# Fitting a minibinder to a CBS domain protein

A lone cysteine sits among the hydrophobic side chains and histidines of this binding site. The target is a CBS domain-containing protein from Planctomycetales, possibly just one domain of it, and the binder is a helical miniprotein of 93 residues. Structures and changes in binding alike come from computation, not measurement.

Target sequence: MNSAIERLLSLRVGDMMTPAPIRLSQSQTMQEAASLLVEHDISGAPVVDDRGVCAGVLTTTDFVQREFLVATPSGGSSMGSAEGRPDLVGDCMTSFVHSVQENATMMVAARVMCDEHIHRIVVLDELGRPVGVVTALDVVAALKYAIEE

Starting binder: SFRRIIRIFRLIEKLLEYILEYDEDDEAENDEEAAEREDELLEGLREALEKREEKLLKSDLSEEEKEIIREMFDRFYEIIRRVLERRRRRRRR

Modelled complex:
């Protein structure tokens, strides 16, 4: 059992994460983002700036809130901005992102999930760029791997 | 030592309970193949725990210590069972 704990404490987020996440640019339109989310059958993705640094996250909730605000009787029904340009991901995204670094331990990731009441975390490299996603089920996989002999 | 084993397993139990029972959300839903693979992962964890328990029950532990091991592992199995049933119930909807 001591070796199982040592194995668990040695597993890094980079070892267990899903690498190469689908990423969005804050300069993309919401329509382009919707097409990508549907194409890849995902409910959200990290959003990067021009340098590839994580700037936020866009989820289906952001689309629902945008459509609700646009479609309400009190707010008018414009889908674009007053200047006629389409809405950008950077204008509609959530700028707060829970994250861990890929060199963090899986135990650190599990602790973040517990503390923040989330089951999915964006993984960043040293420059703040999204390199993966780690989930509660990845923690389960790490536990299984650690206790197997 | 026996006490170290118990402390480590109690930590694992808390992590599983906290993560898996609070995994109530919505976002992991629509891909039936992915959901099945995830259930297989949870079943695999249960199998690994059963093998580990078997080794501990064959060891030099006293009958009292073995009973503590059985009770602790039964809690792991119950957590996993509840999570699997909740996940399957969601998919039937």
């Amino acid at each position: 059992m001591n070796s199982a704990i040592e194995r668990l404490l040695s597993l890094r987020v980079g070892d267990m994460m899903t690498p190469a996440p689908i990423r969005l640019s804050q300069s993309q339109t919401m329509q382009e983002a919707a097409s990508l989310l549907v194409e890849h059958d995902i409910s959200g993705a990290p959003v990067v700036d021009d340098r590839g640094v994580c700037a936020g996250v866009l989820t289906t909730t952001d689309f629902v809130q945008r459509e609700f605000l646009v479609a309400t009787p009190s707010g008018g029904s414009s889908m674009g901005s007053a200047e006629g340009r389409p809405d950008l991901v950077g204008d509609c995204m959530t700028s707060f992102v829970h994250s861990v670094q890929e060199n963090a331990t899986m135990m650190v990731a599990a602790r973040v999930m517990c503390d923040e009441h989330i089951h999915r975390i964006v993984v960043l490299d040293e420059l703040g760029r999204p390199v993966g996603v780690v989930t509660a089920l990845d923690v389960v996989a790490a536990l299984k791997y650690a206790i197997e002999e | 030592s026996f006490r170290r084993i118990i402390r480590i397993f109690r930590l694992i139990e808390k992590l599983l309970e906290y993560i898996l029972e609070y995994d109530e959300d919505d976002e992991a839903e629509n891909d039936e193949e992915a959901a099945e693979r995830e259930d297989e992962l949870l079943e695999g964890l249960r199998e690994a725990l059963e093998k580990r328990e078997e080794k501990l029950l064959k060891s030099d532990l006293s009958e009292e210590e073995k009973e503590i091991i059985r009770e602790m592992f039964d809690r792991f199995y119950e957590i996993i069972r509840r999570v699997l049933e909740r996940r399957r119930r969601r998919r039937r909807r």

Each variant mutates the working design, meaning the best binder so far, and is compared with it.

## The second helix and the rim

Q: Binder Leu41, in the second helix, rests on target Val140 and Ala141, while loop residue Asp23 has no steady partner. True or false: with Asp23→Phe/Leu41→Glu, the binder no longer binds as well?

A: True, it is predicted to bind far less well. Both new side chains reach target Leu137, and Glu41 keeps Ala141 and forms a salt bridge with Lys144, but leaves Val140. The bridge may not repay the cost of putting a charge on a hydrophobic surface.

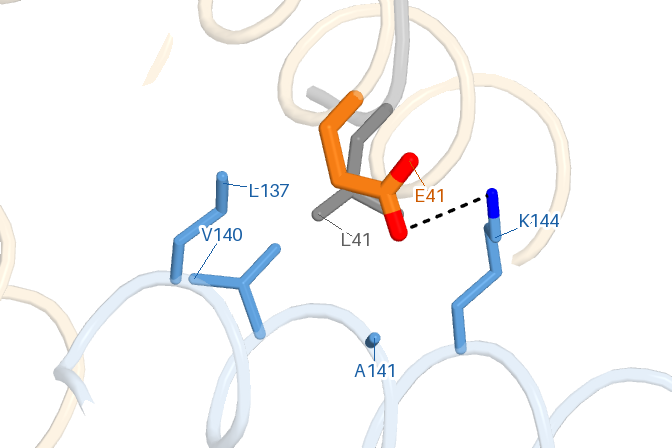
Leu41→Glu is shown with the old side chain gray, the new one orange, and target Leu137, Val140, Ala141 and Lys144 blue. Only one of the repeated predictions is pictured each time, with dashes for its possible hydrogen bonds; some don't hold up in repeat predictions, and the text doesn't count them.

Q: The binder's loop residue Asp25 grazes target His119. Its second-helix Arg52 touches target Met1, hydrogen-bonds to the Ile147 backbone and pairs with Glu149, close to the like-charged Arg7. Which way does Asp25→Glu/Arg52→Lys shift affinity?

A: Neither way; predicted affinity is about the same. Glu25 has no steady contact, and Lys52 keeps only target Met1. Perhaps the lost polar bonds are worth little, or relief from Arg7 offsets them.

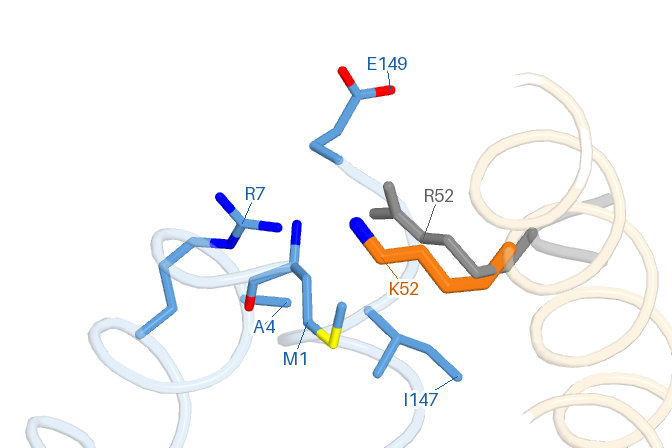
Arg52→Lys appears beside target Met1, Arg7, Ile147 and Glu149.

Q: Binder Ile8, in the first helix, lies against target Ile5, and the binder's loop residue Tyr22 brushes target His117. Could Ile8→Asp/Tyr22→Asn cost some grip?

A: No, the modelled grip stays much as before. Asp8 still meets target Ile5 and hydrogen-bonds to Ser3, while Asn22 grazes His119. The new bond may compensate for binder Ile5 and Phe9 leaving target Met1.

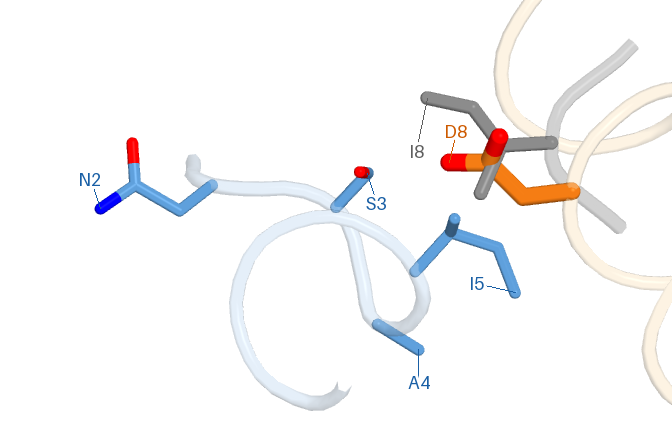
Ile8→Asp appears with target Asn2, Ser3, Ala4 and Ile5.

Q: Binder Ala48, in the second helix, sits against target Ile147, and binder Asp23 has no steady contact. True or false: Asp23→Tyr/Ala48→Met weakens binding?

A: True, predicted binding is far weaker. The binder cannot be placed reliably, so its new contacts are unknown. Methionine may crowd a spot that fits alanine, though the tyrosine could also be responsible.

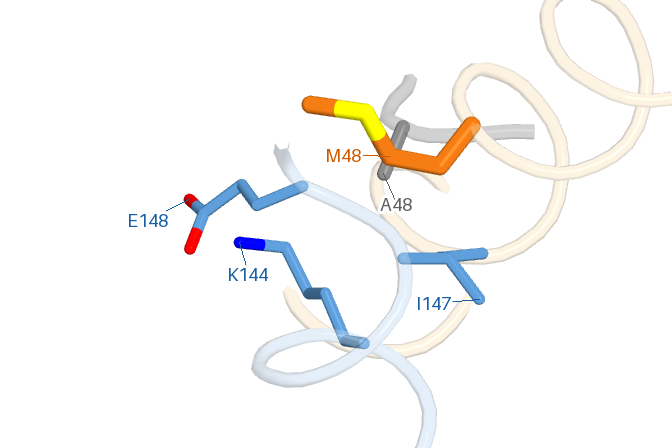
Ala48→Met is drawn near target Lys144, Ile147 and Glu148.

Q: Binder Ala48 and Leu49 both touch target Ile147. In which direction does Ala48→His/Leu49→Asn move affinity?

A: Downward; computed affinity drops sharply, and no dependable bound arrangement emerges. Polar side chains are plausibly poor partners for an isoleucine, whose side chain offers no hydrogen bonds.

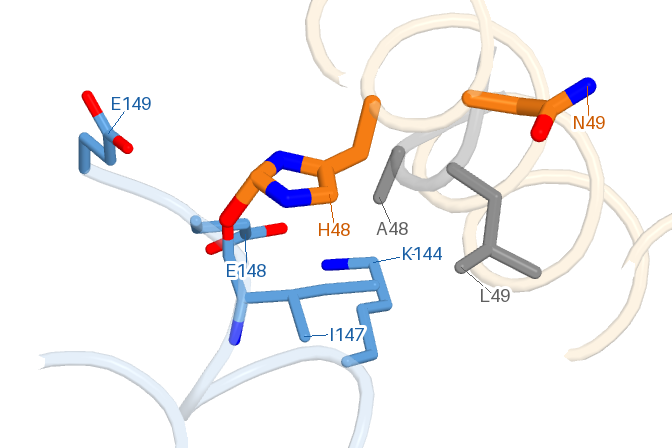
Ala48→His/Leu49→Asn is drawn with target Lys144, Ile147, Glu148 and Glu149.

Q: Binder Leu41 covers target Val140 and Ala141, and binder Ala48 meets target Ile147. Could Leu41→Asn/Ala48→Val loosen the hold?

A: Yes, the predicted hold loosens greatly. Val48 contacts target Ile147 and Glu148, but Asn41 only skims Val140, Ala141 and Lys144. Lost hydrophobic packing is a likely cause, and valine's poor fit to helices may add to it. The starting binder remains the working design.

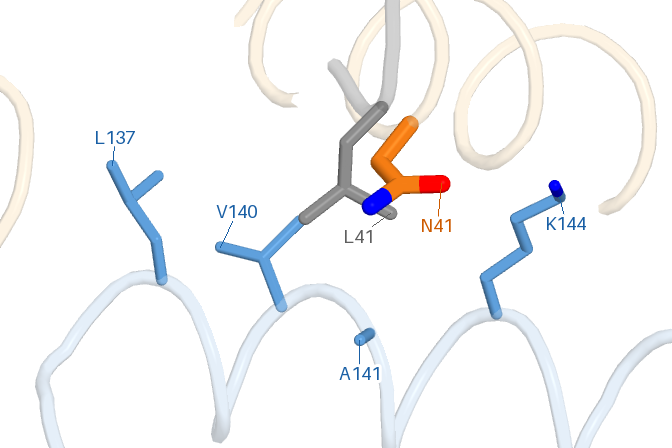
Leu41→Asn appears among target Leu137, Val140, Ala141 and Lys144.

## The first helix and its supporting scaffold

Q: In the binder's first helix, Leu11 rests on target Met107 and Tyr18 on target Cys114. True or false: with Leu11→Met/Tyr18→His, the binder binds less well?

A: False; it is predicted to bind better, and both mutations join the working design. His18 keeps Cys114, Met11 only grazes Met107, and binder Phe9 gains target Ile5. The helix may settle more comfortably, but these contacts do not clearly explain the gain.

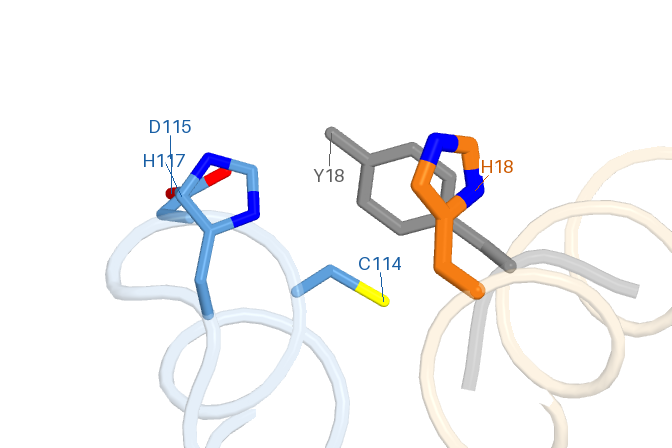
Tyr18→His is shown beside target Cys114, Asp115 and His117.

Q: Binder Glu33, in the second helix, and Ile68, in the third, make no steady target contact. Where does Glu33→Gly/Ile68→Arg send affinity?

A: Downward, in the prediction. Neither new residue engages the target, yet binder Ile19 loses target Cys114 and Val139. The effect is probably indirect: glycine can loosen a helix, and arginine may disturb the binder's own packing.

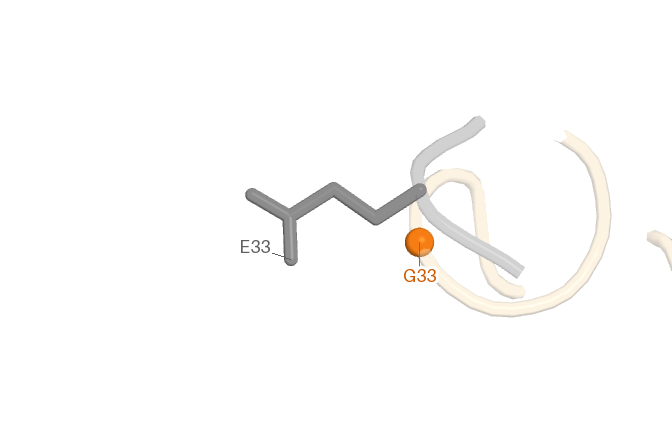
Glu33→Gly is shown with no target residue close enough to draw.

## Around target Val140

Q: Along the binder's second helix, Glu38 leans on target Leu137 and Leu42 on target Val140. Could Glu38→Ala/Leu42→Glu cost some grip?

A: Yes, the computed grip is far looser, with no trustworthy pose to inspect. A carboxylate probably suits Val140 poorly, and alanine offers Leu137 less surface.

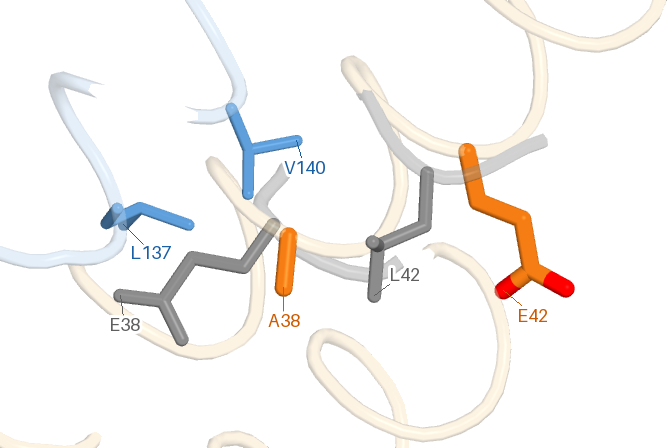
Glu38→Ala/Leu42→Glu appears with target Leu137 and Val140.

Q: Binder Leu15, in the first helix, touches target Cys114, while binder Leu42 touches target Val140. True or false: Leu15→Val/Leu42→Lys weakens binding?

A: True, predicted binding falls steeply, and again the pose is uncertain. Variants with either charge at binder position 42 fare badly, suggesting a need for a hydrophobic side chain, although each carries another mutation that may contribute.

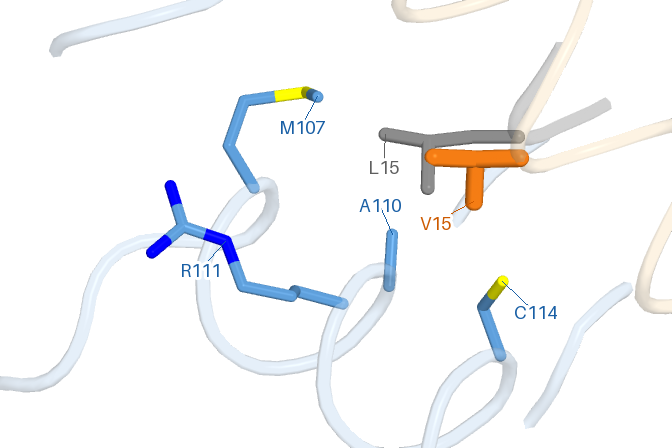
Leu15→Val is drawn near target Met107, Ala110, Arg111 and Cys114.

## The target's Cys114 and Ile147 patches

Q: Binder His18 contacts target Cys114, and binder Leu49 contacts target Ile147. Which way does His18→Trp/Leu49→Val shift affinity?

A: Downward; affinity is expected to drop. Trp18 lies on target His117, and Val49 scarcely reaches Ile147. The binder shifts, gaining contacts through its Arg4 and Ile8 but losing some through Phe9, Ile12 and Ile19. The bulky ring may displace the first helix while the short valine underfills its spot.

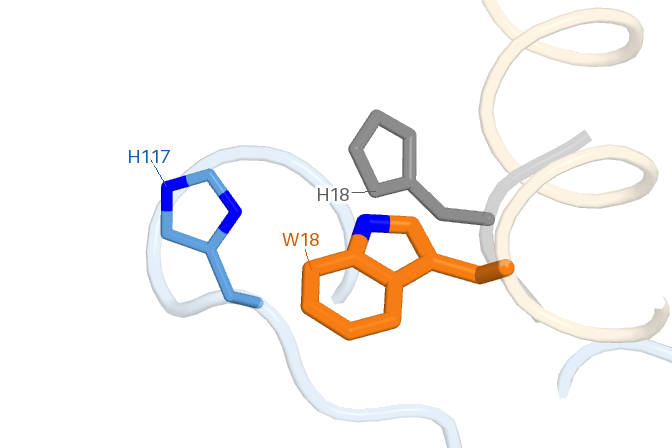
His18→Trp appears beside target His117, with the old binder laid onto the new pose.

Q: Binder Phe9, in the first helix, touches target Met1, Ile5 and Ile147. Binder Arg52 meets Met1 and bonds to the Ile147 backbone. Could Phe9→Asp/Arg52→Leu loosen the hold?

A: Yes, the modelled hold loosens greatly. The pose shifts, with Leu52 against target Met1 and Ile147 and Asp9 only brushing Met1. Exchanging a well-packed aromatic ring for a small charged group is the likelier cause.

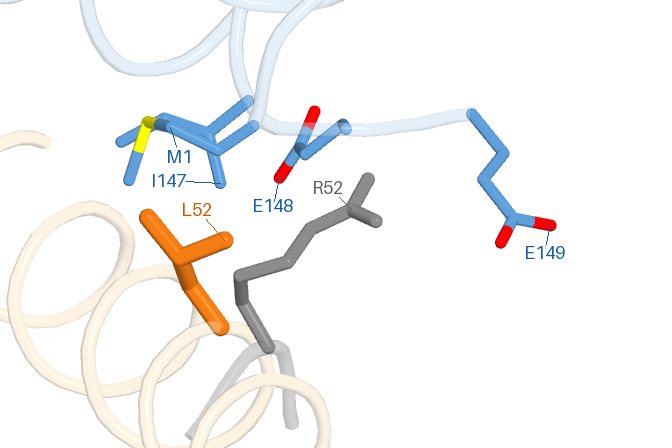
Arg52→Leu is shown with target Met1, Ile147, Glu148 and Glu149.

Q: Binder Leu15 rests on target Cys114, and binder Arg52 still meets target Met1 and the Ile147 backbone. True or false: with Leu15→Phe/Arg52→Leu, the binder binds less well?

A: False; predicted binding improves, and both mutations enter the working design. In a shifted pose, Phe15 spans target Ala110, Cys114, Ala136, Val139 and Val140, while Leu52 lies on Met1 and Ile147. Binder Met11 and Lys14 gain contacts as Phe9, Ile12 and Ile19 lose some. The ring seems to fill a broad hydrophobic hollow, though neither mutation is tested alone. Leucine's presence here also points to Asp9 as the previous variant's main problem.

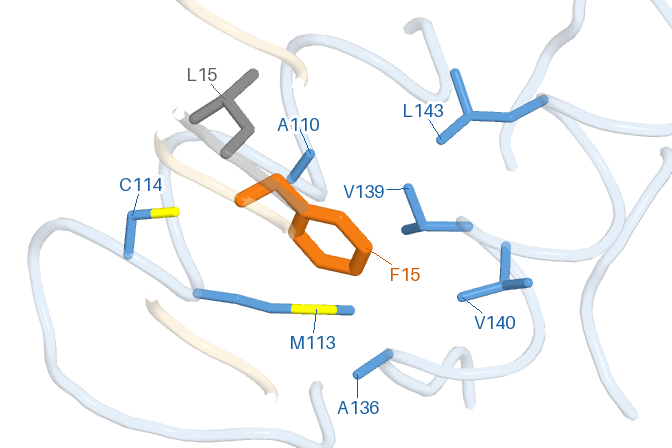
Leu15→Phe appears among target Ala110, Met113, Cys114, Ala136, Val139, Val140 and Leu143.

## The binder's loops and adjoining helix

Q: The binder's loop residue Asp26 grazes target Ser43, and its Leu41 covers target Val140 and Ala141. In which direction does Asp26→Asn/Leu41→Arg move affinity?

A: Downward; computed affinity drops. Asn26 has no steady contact. Arg41 turns to target Leu137, touching it and bonding to its backbone, and binder Leu45 loses target Lys144. As with glutamate and asparagine here, poorer coverage of Val140 is a plausible cost.

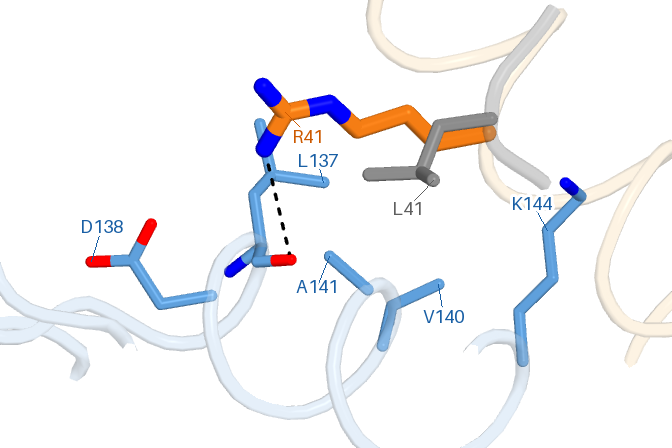
Leu41→Arg is drawn with target Leu137, Val140, Ala141 and Lys144.

Q: Binder Tyr22 now lies along target His117, Ile118 and His119, hydrogen-bonding to the last. Binder Ser59, in another loop, has no steady partner. Could Tyr22→Gly/Ser59→Glu cost some grip?

A: No, the predicted grip is about the same, and the working design stays. Gly22 bonds to target His119 through its backbone, and Glu59 brushes target Met1. Binder His18 gains contact with His119 and a bond to the target's Met113 backbone, possibly making up for the missing ring.

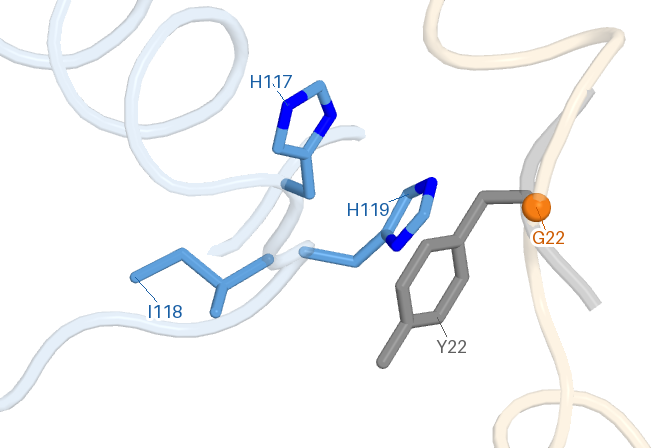
Tyr22→Gly appears beside target His117, Ile118 and His119.

Q: Binder Tyr22 has those same contacts, and binder Leu52 touches target Met1 and Ile147. True or false: Tyr22→His/Leu52→Val weakens binding?

A: True, binding is predicted to weaken. His22 retains only target His117, Val52 keeps its partners, and binder Met11 loses target Arg111. Binder Arg4 gains a salt bridge to target Glu6, and Phe9 regains Met1. Since glycine is tolerated at position 22, ring size is an unlikely explanation; the lost His119 bond or valine's shorter reach may matter more.

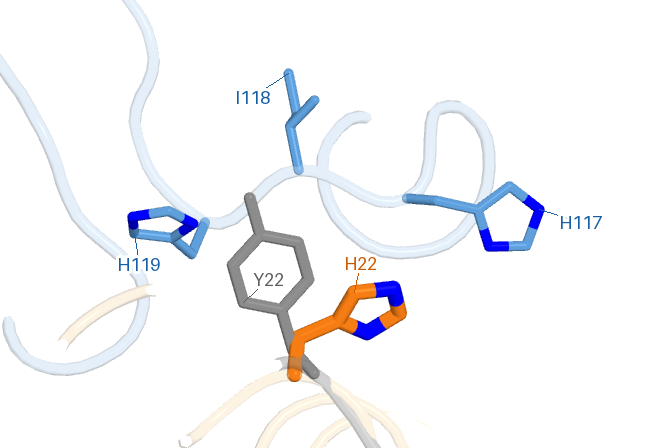
Tyr22→His is shown with target His117, Ile118 and His119.

## The whole interface

The best design carries Leu11→Met/Leu15→Phe/Tyr18→His/Arg52→Leu. It is predicted to bind far better than the start, through a confidently modelled interface.

Final binder: SFRRIIRIFRMIEKFLEHILEYDEDDEAENDEEAAEREDELLEGLREALEKLEEKLLKSDLSEEEKEIIREMFDRFYEIIRRVLERRRRRRRR

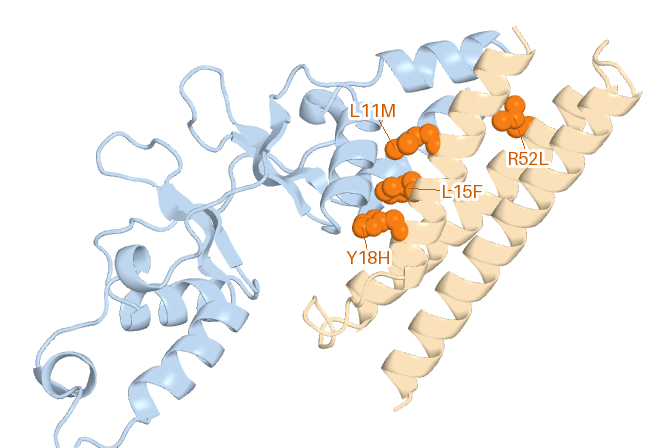
The final complex shows the target in pale blue and the binder in pale orange, with side chains that differ from the start as orange spheres.

The predictions favor a hydrophobic face built from two helices, though paired mutations leave individual contributions uncertain. On the binder's first helix, they favor Phe15 between target Cys114 and Val140, Met11 against target Met107, Ala110 and Arg111, and a large nonpolar residue at position 9. Binder His18 combines packing on the cysteine with a hydrogen bond to the target's Ile118 backbone.

On the second helix, they favor leucines at binder positions 41, 42 and 45 over target Val140, with a small Ala48 and leucines at 49 and 52 around target Ile147. Charges fit at the edges, where binder Lys14 and Glu27 pair with target Asp115 and Arg120, and binder positions 8 and 22 tolerate some change.

The predictions argue against charged or polar side chains at binder positions 9, 41 and 42, extra bulk at 48, shorter residues at 49, tryptophan at 18, and mutations that may unsettle the fold behind the interface.